The target is an acylphosphatase from Planctomycetota, possibly a single domain of the full protein. The site spans a helical face and the strands beside it, mixing charged side chains with hydrophobic ones. The binder is a 126-residue nanobody.

Target sequence: MNESSEETGRRLRVIYHGRVQGVGFRFTTASLARRYPVVGYVRNVPNGTVELVVEGEAGAVDEFLQAIERTFRGYIHNWDVVELPPGERFERFEIRY

Starting nanobody: QVQLQESGGGLVMTGGSLRLSCAVSGRSILNYTVAWFRQAPGKEREFVSGMRAATGTTYSADSVKDRFTISRDKTKNTVYLQMNSLKPEDTAVYYCAAGPAFLVDKLPSQEEYDYWGQGTQVTVSS

Computed backbone of the complex, before any changes:
Amino acid sequence: MNESSEETGRRLRVIYHGRVQGVGFRFTTASLARRYPVVGYVRNVPNGTVELVVEGEAGAVDEFLQAIERTFRGYIHNWDVVELPPGERFERFEIRY
Amino acid sequence: QVQLQESGGGLVMTGGSLRLSCAVSGRSILNYTVAWFRQAPGKEREFVSGMRAATGTTYSADSVKDRFTISRDKTKNTVYLQMNSLKPEDTAVYYCAAGPAFLVDKLPSQEEYDYWGQGTQVTVSS
């Protein structure tokens, strides 16, 4: 039977590498998140990377991630993506410090 | 160190079905867009179907979208191409490729994919 991603929410952690701090990444990411039904957070990591945790329907998460890549093309050099288990519940998307 | 290995090709009659597999080793497929391309003798390699593995979102060429389905098994780190209602024009070597997870507008562009398998032959006879 079908265990497809169509009906399953996605809860992902993405670590962005590159020139991603000091360039308005968190502010712009949070602004983009307002256009999609996603929740979670974005924050700077002391090692110079940016952590994004995002949860939503698979299609919404995909479109949100695509928007980030389009906006920061040339700044993002690499990323690491993992699927997160159930955990912290989010009511909105926010910047964390 | 990422390696892709295709399997499942073969000879099949018009109207038949095949399921191709692309086993990925070295790193989780969640970090990639994984796609199938194909190349018939004397023709350019062309995009068939692709998947953003982290979200499961799929994209397929118009010529195959009603007949081919791309899917994945995260625990086996493997991507599949289910090919139904095969036609002689589907005869080609099929390649699995992996590229950046966020291949937005360039998903069909083969130059955007960093890793390629060696290919598996599909032959559709009348």

Numbering runs sequentially along each chain, without an antibody scheme. At the start, CDR1 meets the target's strand at W79 to V81, CDR2 sits by target R10 and D62, and CDR3 covers target L65, Q66, E69, R70 and W79. Every structure and outcome here is computed, and none is measured. Each round edits the template, the best design so far, and is compared with it.

## Round 1: N31H

N31, in CDR1, hydrogen bonds to the backbone of target V81. With histidine here, the design ranks lower. H31 keeps that bond and adds contacts with target W79 and D80. Elsewhere, binder R52 trades target Q66 for a salt bridge to E69, and binder F102 leaves target L65. The ring may disturb the wider fit.

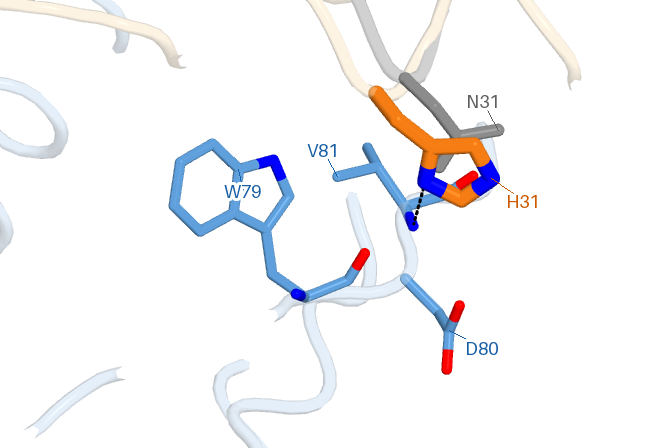
N31H beside target W79, D80 and V81, with the old side chain gray, the new one orange and target residues blue. Throughout, dashed lines are the polar contacts of just the one model drawn; the text follows the consensus of the predictions, so the two can differ.

## Round 2: Y32L

Y32, in CDR1, has no lasting contact with the target. Leucine leaves the ranking essentially unchanged, and the template stays. L32 makes no steady contact either, which probably explains the tolerance, although binder R27 loses its salt bridge to target D80.

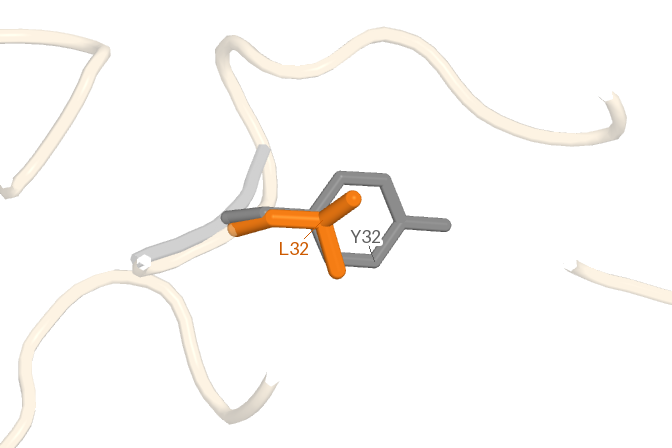
Y32L, with no target residue near enough to draw.

## Round 3: P100N

P100, in CDR3, rests against target W79. The predicted effect of asparagine is positive, and this becomes the template. N100 still lies against W79, while binder T57 gains a hydrogen bond to target D62 and binder R52 slips off target Q66. Removing proline's backbone constraint may let the loop settle better.

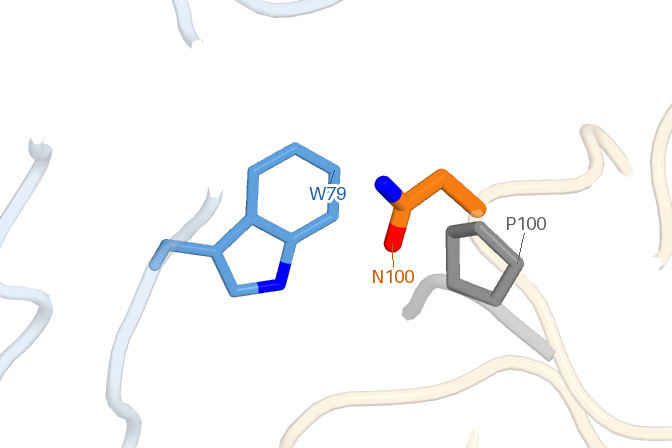
P100N next to target W79.

## Round 4: N31V

In the template, N31 hydrogen bonds to target W79 and V81 along the strand. Valine is predicted to destabilize the complex. V31 only leans on V81, with neither bond retained. Since histidine also fell short, this spot seems to suit a compact polar side chain.

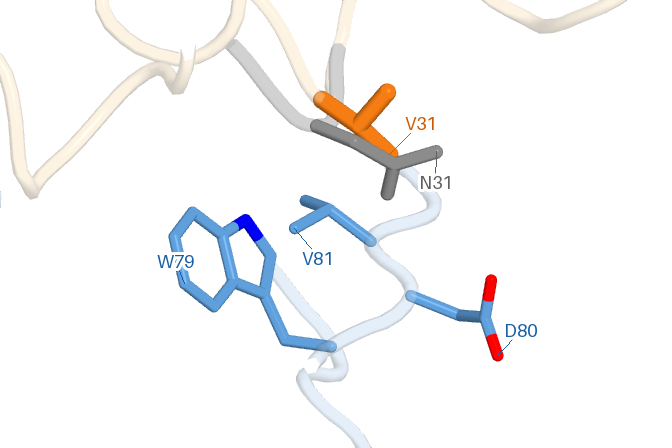
N31V with target W79, D80 and V81.

## Round 5: R52E/T55V

In CDR2, R52 forms salt bridges with target D62 and E69. T55 touches target V61 and D62, and its backbone hydrogen bonds to target R10. The pair of edits ranks far lower, and the binder can no longer be placed reliably. Glutamate facing acidic residues is a plausible cause, but this round cannot separate the edits.

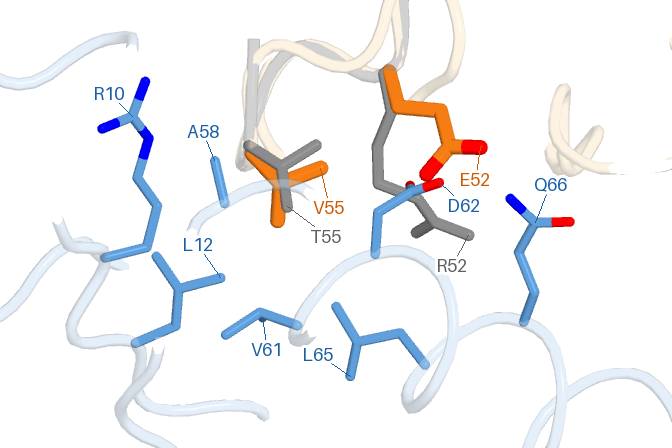
R52E/T55V laid onto the template's pose, near target R10, V61, D62 and Q66.

## Round 6: T55I

T55, lying against target V61 and D62, now changes alone. The predicted effect is strongly negative. I55 keeps the backbone bond to target R10 and contacts target A58, D62 and L65, but the binder shifts. A larger side chain with no hydroxyl probably fits poorly beside the acidic D62.

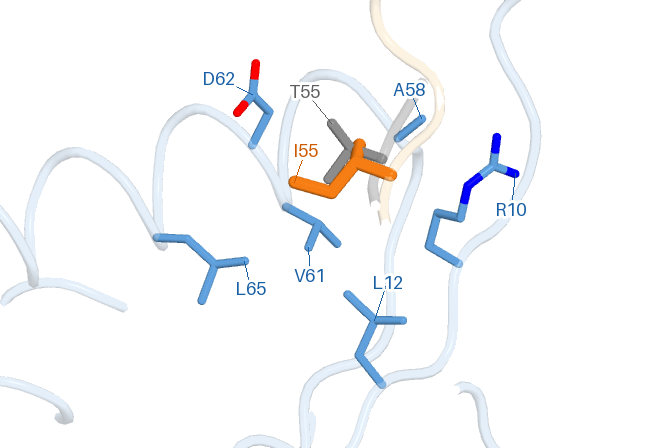
T55I among target R10, A58, V61, D62 and L65.

## Round 7: R27I

R27, in CDR1, hydrogen bonds to the backbone of target W79 and forms a salt bridge with target D80. Isoleucine ranks far lower. I27 makes no stable contact, presumably because it lacks arginine's reach, charge and hydrogen bond donors.

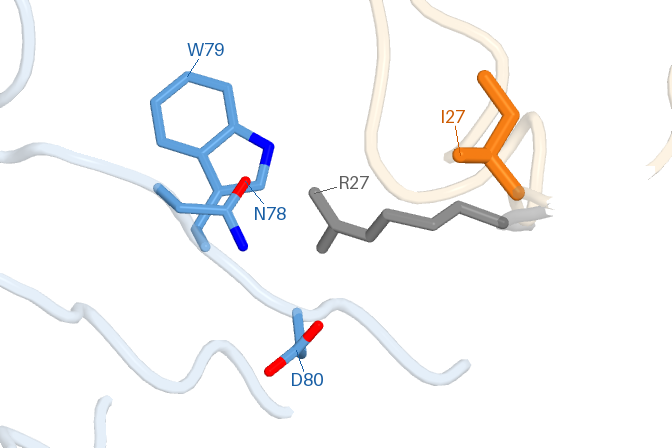
R27I near target N78, W79 and D80.

## Round 8: L30A

L30, in CDR1, sits against target V81. Shortening it to alanine has a negative predicted effect. A30 only grazes V81, so the likely cost is lost hydrophobic contact with the strand.

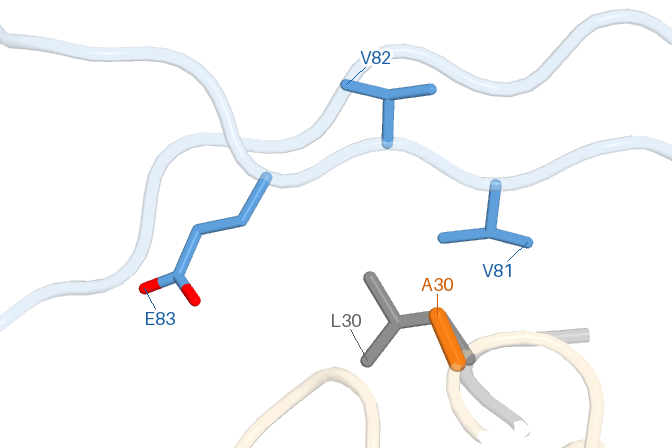
L30A beside target V81, V82 and E83.

## Round 9: R27K/G56S

R27 holds target W79 and D80, while G56 in CDR2 just brushes target R10. Together these edits are predicted to destabilize the complex severely. The binder moves, leaving K27 marginally in touch with D80 and S56 with target R10 and D62. Binder N100 gains a hydrogen bond to target N78, and binder T57 loses its bond to D62. Lysine may be unable to replace arginine's branched donor group, though the serine could also be responsible.

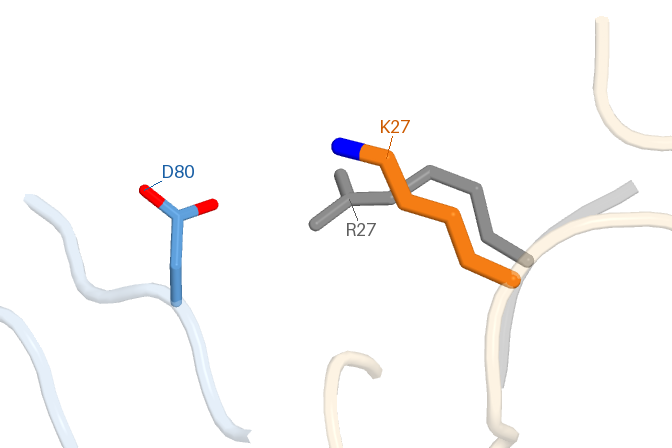
R27K and target D80, with the old binder laid onto the new pose.

## Round 10: R52G

R52 lies against target D62 and pairs with both it and target E69. With glycine, the design ranks far lower. No dependable binding pose emerges, suggesting that the arginine anchors CDR2 to the acidic helix.

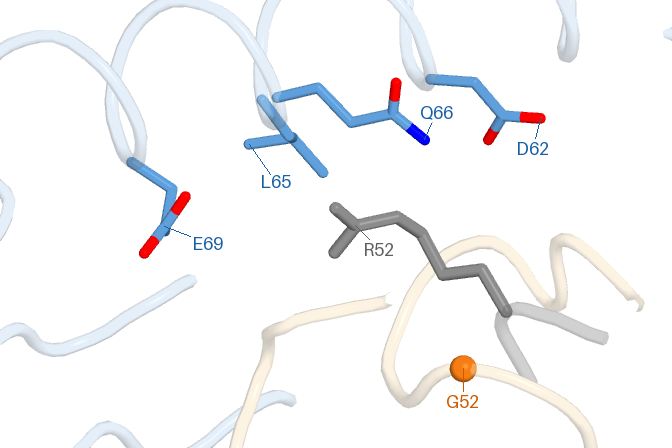
R52G opposite target D62, L65, Q66 and E69.

## Round 11: R52P

The same arginine, bridging target D62 and E69, becomes proline. The predicted effect is sharply negative, and the binder's placement is again uncertain. Every replacement tried at 52 removes the positive charge, the simplest shared explanation.

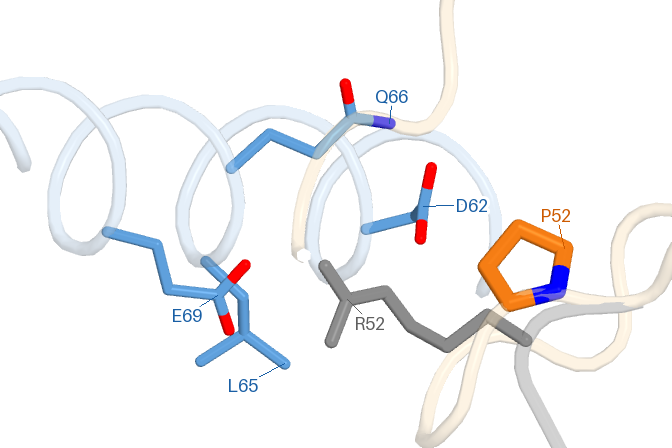
R52P laid onto the template's pose, facing target D62, L65, Q66 and E69.

## Round 12: L30M/A54V

L30 contacts target V81, and A54 in CDR2 lightly touches target R10, L12 and V81. The combination ranks lower. V54 nestles against L12 and V81 and makes a backbone bond to R10, but M30 only skims V81 and target E83. Binder N100 leaves target W79, while binder K74 gains target E7 and binder L103 gains target Q66 and R70. Looser packing at 30 may outweigh the gains, but neither edit is tested alone.

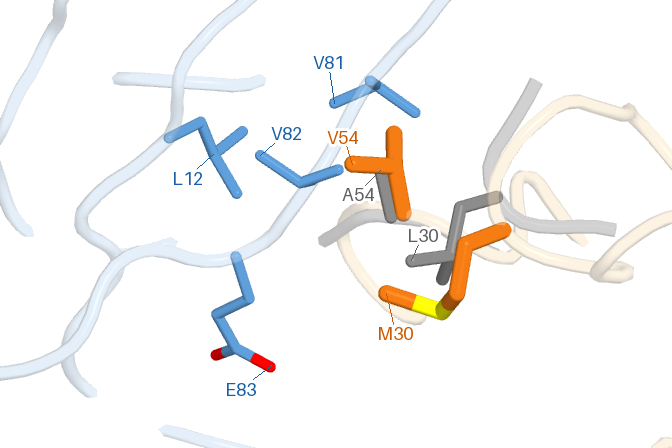
L30M/A54V with target L12, V81, V82 and E83.

## Round 13: L30V

L30, against target V81, changes to the shorter valine. This is predicted to destabilize the complex greatly. V30 hardly reaches V81, like the other replacements here, so leucine's shape appears to matter. The contacts do not explain why valine costs more than alanine.

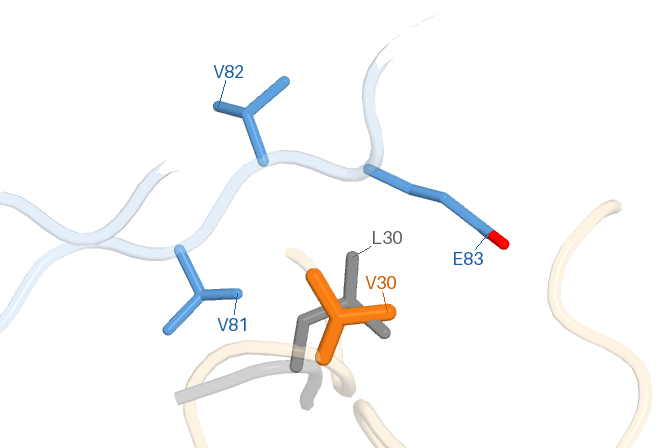
L30V beside target V81, V82 and E83.

## Round 14: A101S

A101, in CDR3, has no steady target contact in the template. Serine ranks higher and is carried forward. S101 hydrogen bonds to target E69. Nearby, binder N100 bonds to target N78, the backbone of binder F102 bonds to E69, and binder L103 meets target Q66. A small hydroxyl suits the carboxylate and may help seat the whole loop.

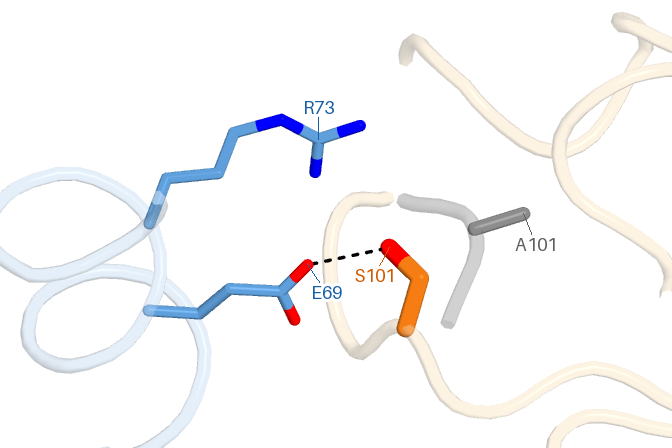
A101S near target E69 and R73.

## Round 15: A54Y

A54 now touches target L12, and its backbone bonds to target R10. Tyrosine has a large negative predicted effect. Y54 spreads across target L12, L65 and V81 but loses the backbone bond, though binder T55 gains contact with R10. The ring probably crowds the CDR2 turn.

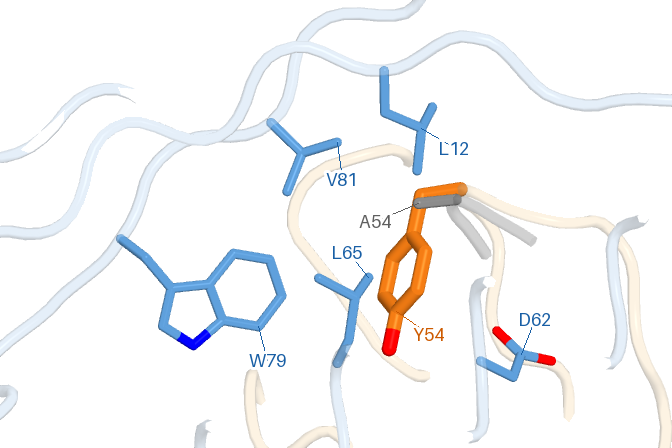
A54Y among target L12, D62, L65, W79 and V81.

## Round 16: G56L/Y59R

G56 brushes target S4, S5, E6 and R10, and binder Y59 has only a faint contact with target E3. The edited design ranks lower. L56 presses against R10, and R59 finds no regular partner. Binder A54 loses target L12, and binder T55 loses its backbone bond to R10. Bulk at 56 may distort the turn, although the arginine's share is unknown.

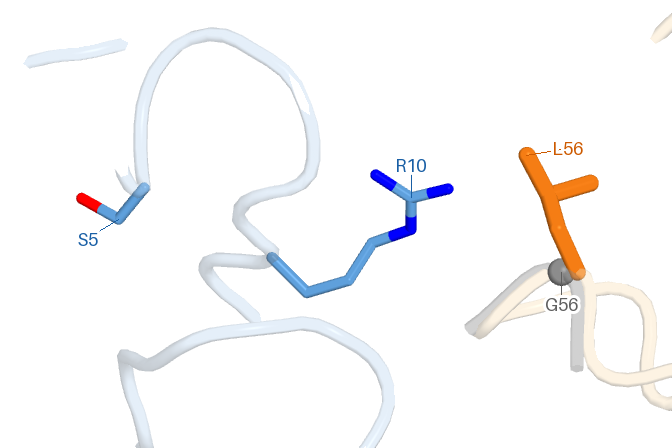
G56L with target S5 and R10.

## Round 17: T57V/V104T

T57, in CDR2, lies against target D62, and V104, in CDR3, makes a backbone hydrogen bond to target Q66. The pair is predicted to stabilize the complex and becomes the template. V57 keeps the D62 contact, while T104 keeps the backbone bond and adds a side-chain bond to Q66. Both edits roughly preserve shape. The new bond is a plausible source of the gain, but credit belongs to the pair.

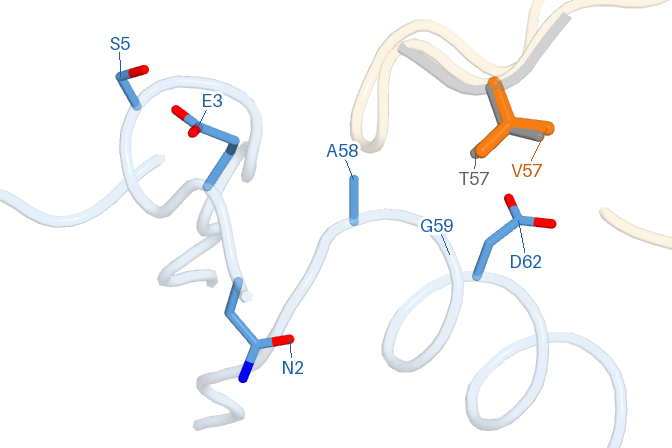
T57V near target N2, E3, S5, A58, G59 and D62.

## The final design

The best design comes from round 17 and carries T57V/P100N/A101S/V104T. It ranks far higher than the start, with a confidently predicted interface.

Final nanobody: QVQLQESGGGLVMTGGSLRLSCAVSGRSILNYTVAWFRQAPGKEREFVSGMRAATGVTYSADSVKDRFTISRDKTKNTVYLQMNSLKPEDTAVYYCAAGNSFLTDKLPSQEEYDYWGQGTQVTVSS

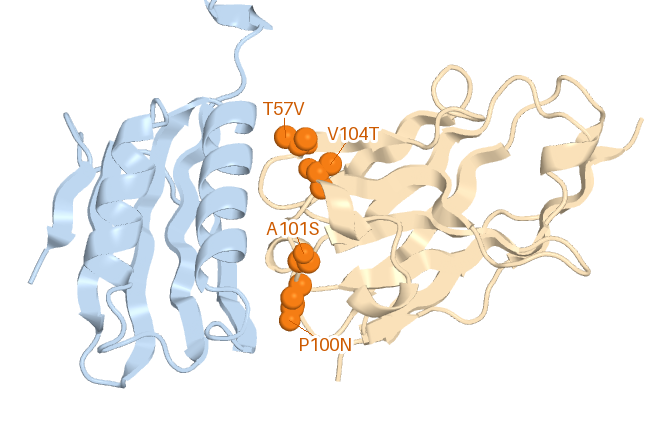
The final complex, with the target pale blue, the binder pale orange and side chains that differ from the start as orange spheres.

## What this target wants

Along the target's W79 to V81 strand, the predictions favor arginine at binder position 27 for the acidic D80, leucine at 30 for V81, and asparagine at 31 for the exposed backbone. In CDR2, they favor arginine at 52 facing target D62, followed by a compact turn of A54, T55 and G56 beside target R10. Valine at 57 is accommodated alongside V104T.

In CDR3, the modelled gains come with small polar side chains: N100 for target N78, S101 for target E69 and, as part of a pair, T104 for target Q66. Between them, binder F102 covers target L65 and W79, and binder L103 lies along the helix. The final model also has salt bridges from binder K74, D105 and E112 to target E83, R70 and R73 respectively, though these positions are untested.

The predictions argue against replacing R27 or R52, changing L30 or N31, and adding bulk at 54 to 56. Extra contacts at an edited residue often come with a lower rank, so the favored edits keep roughly the same size and, where a polar partner is in reach, supply a hydrogen bond.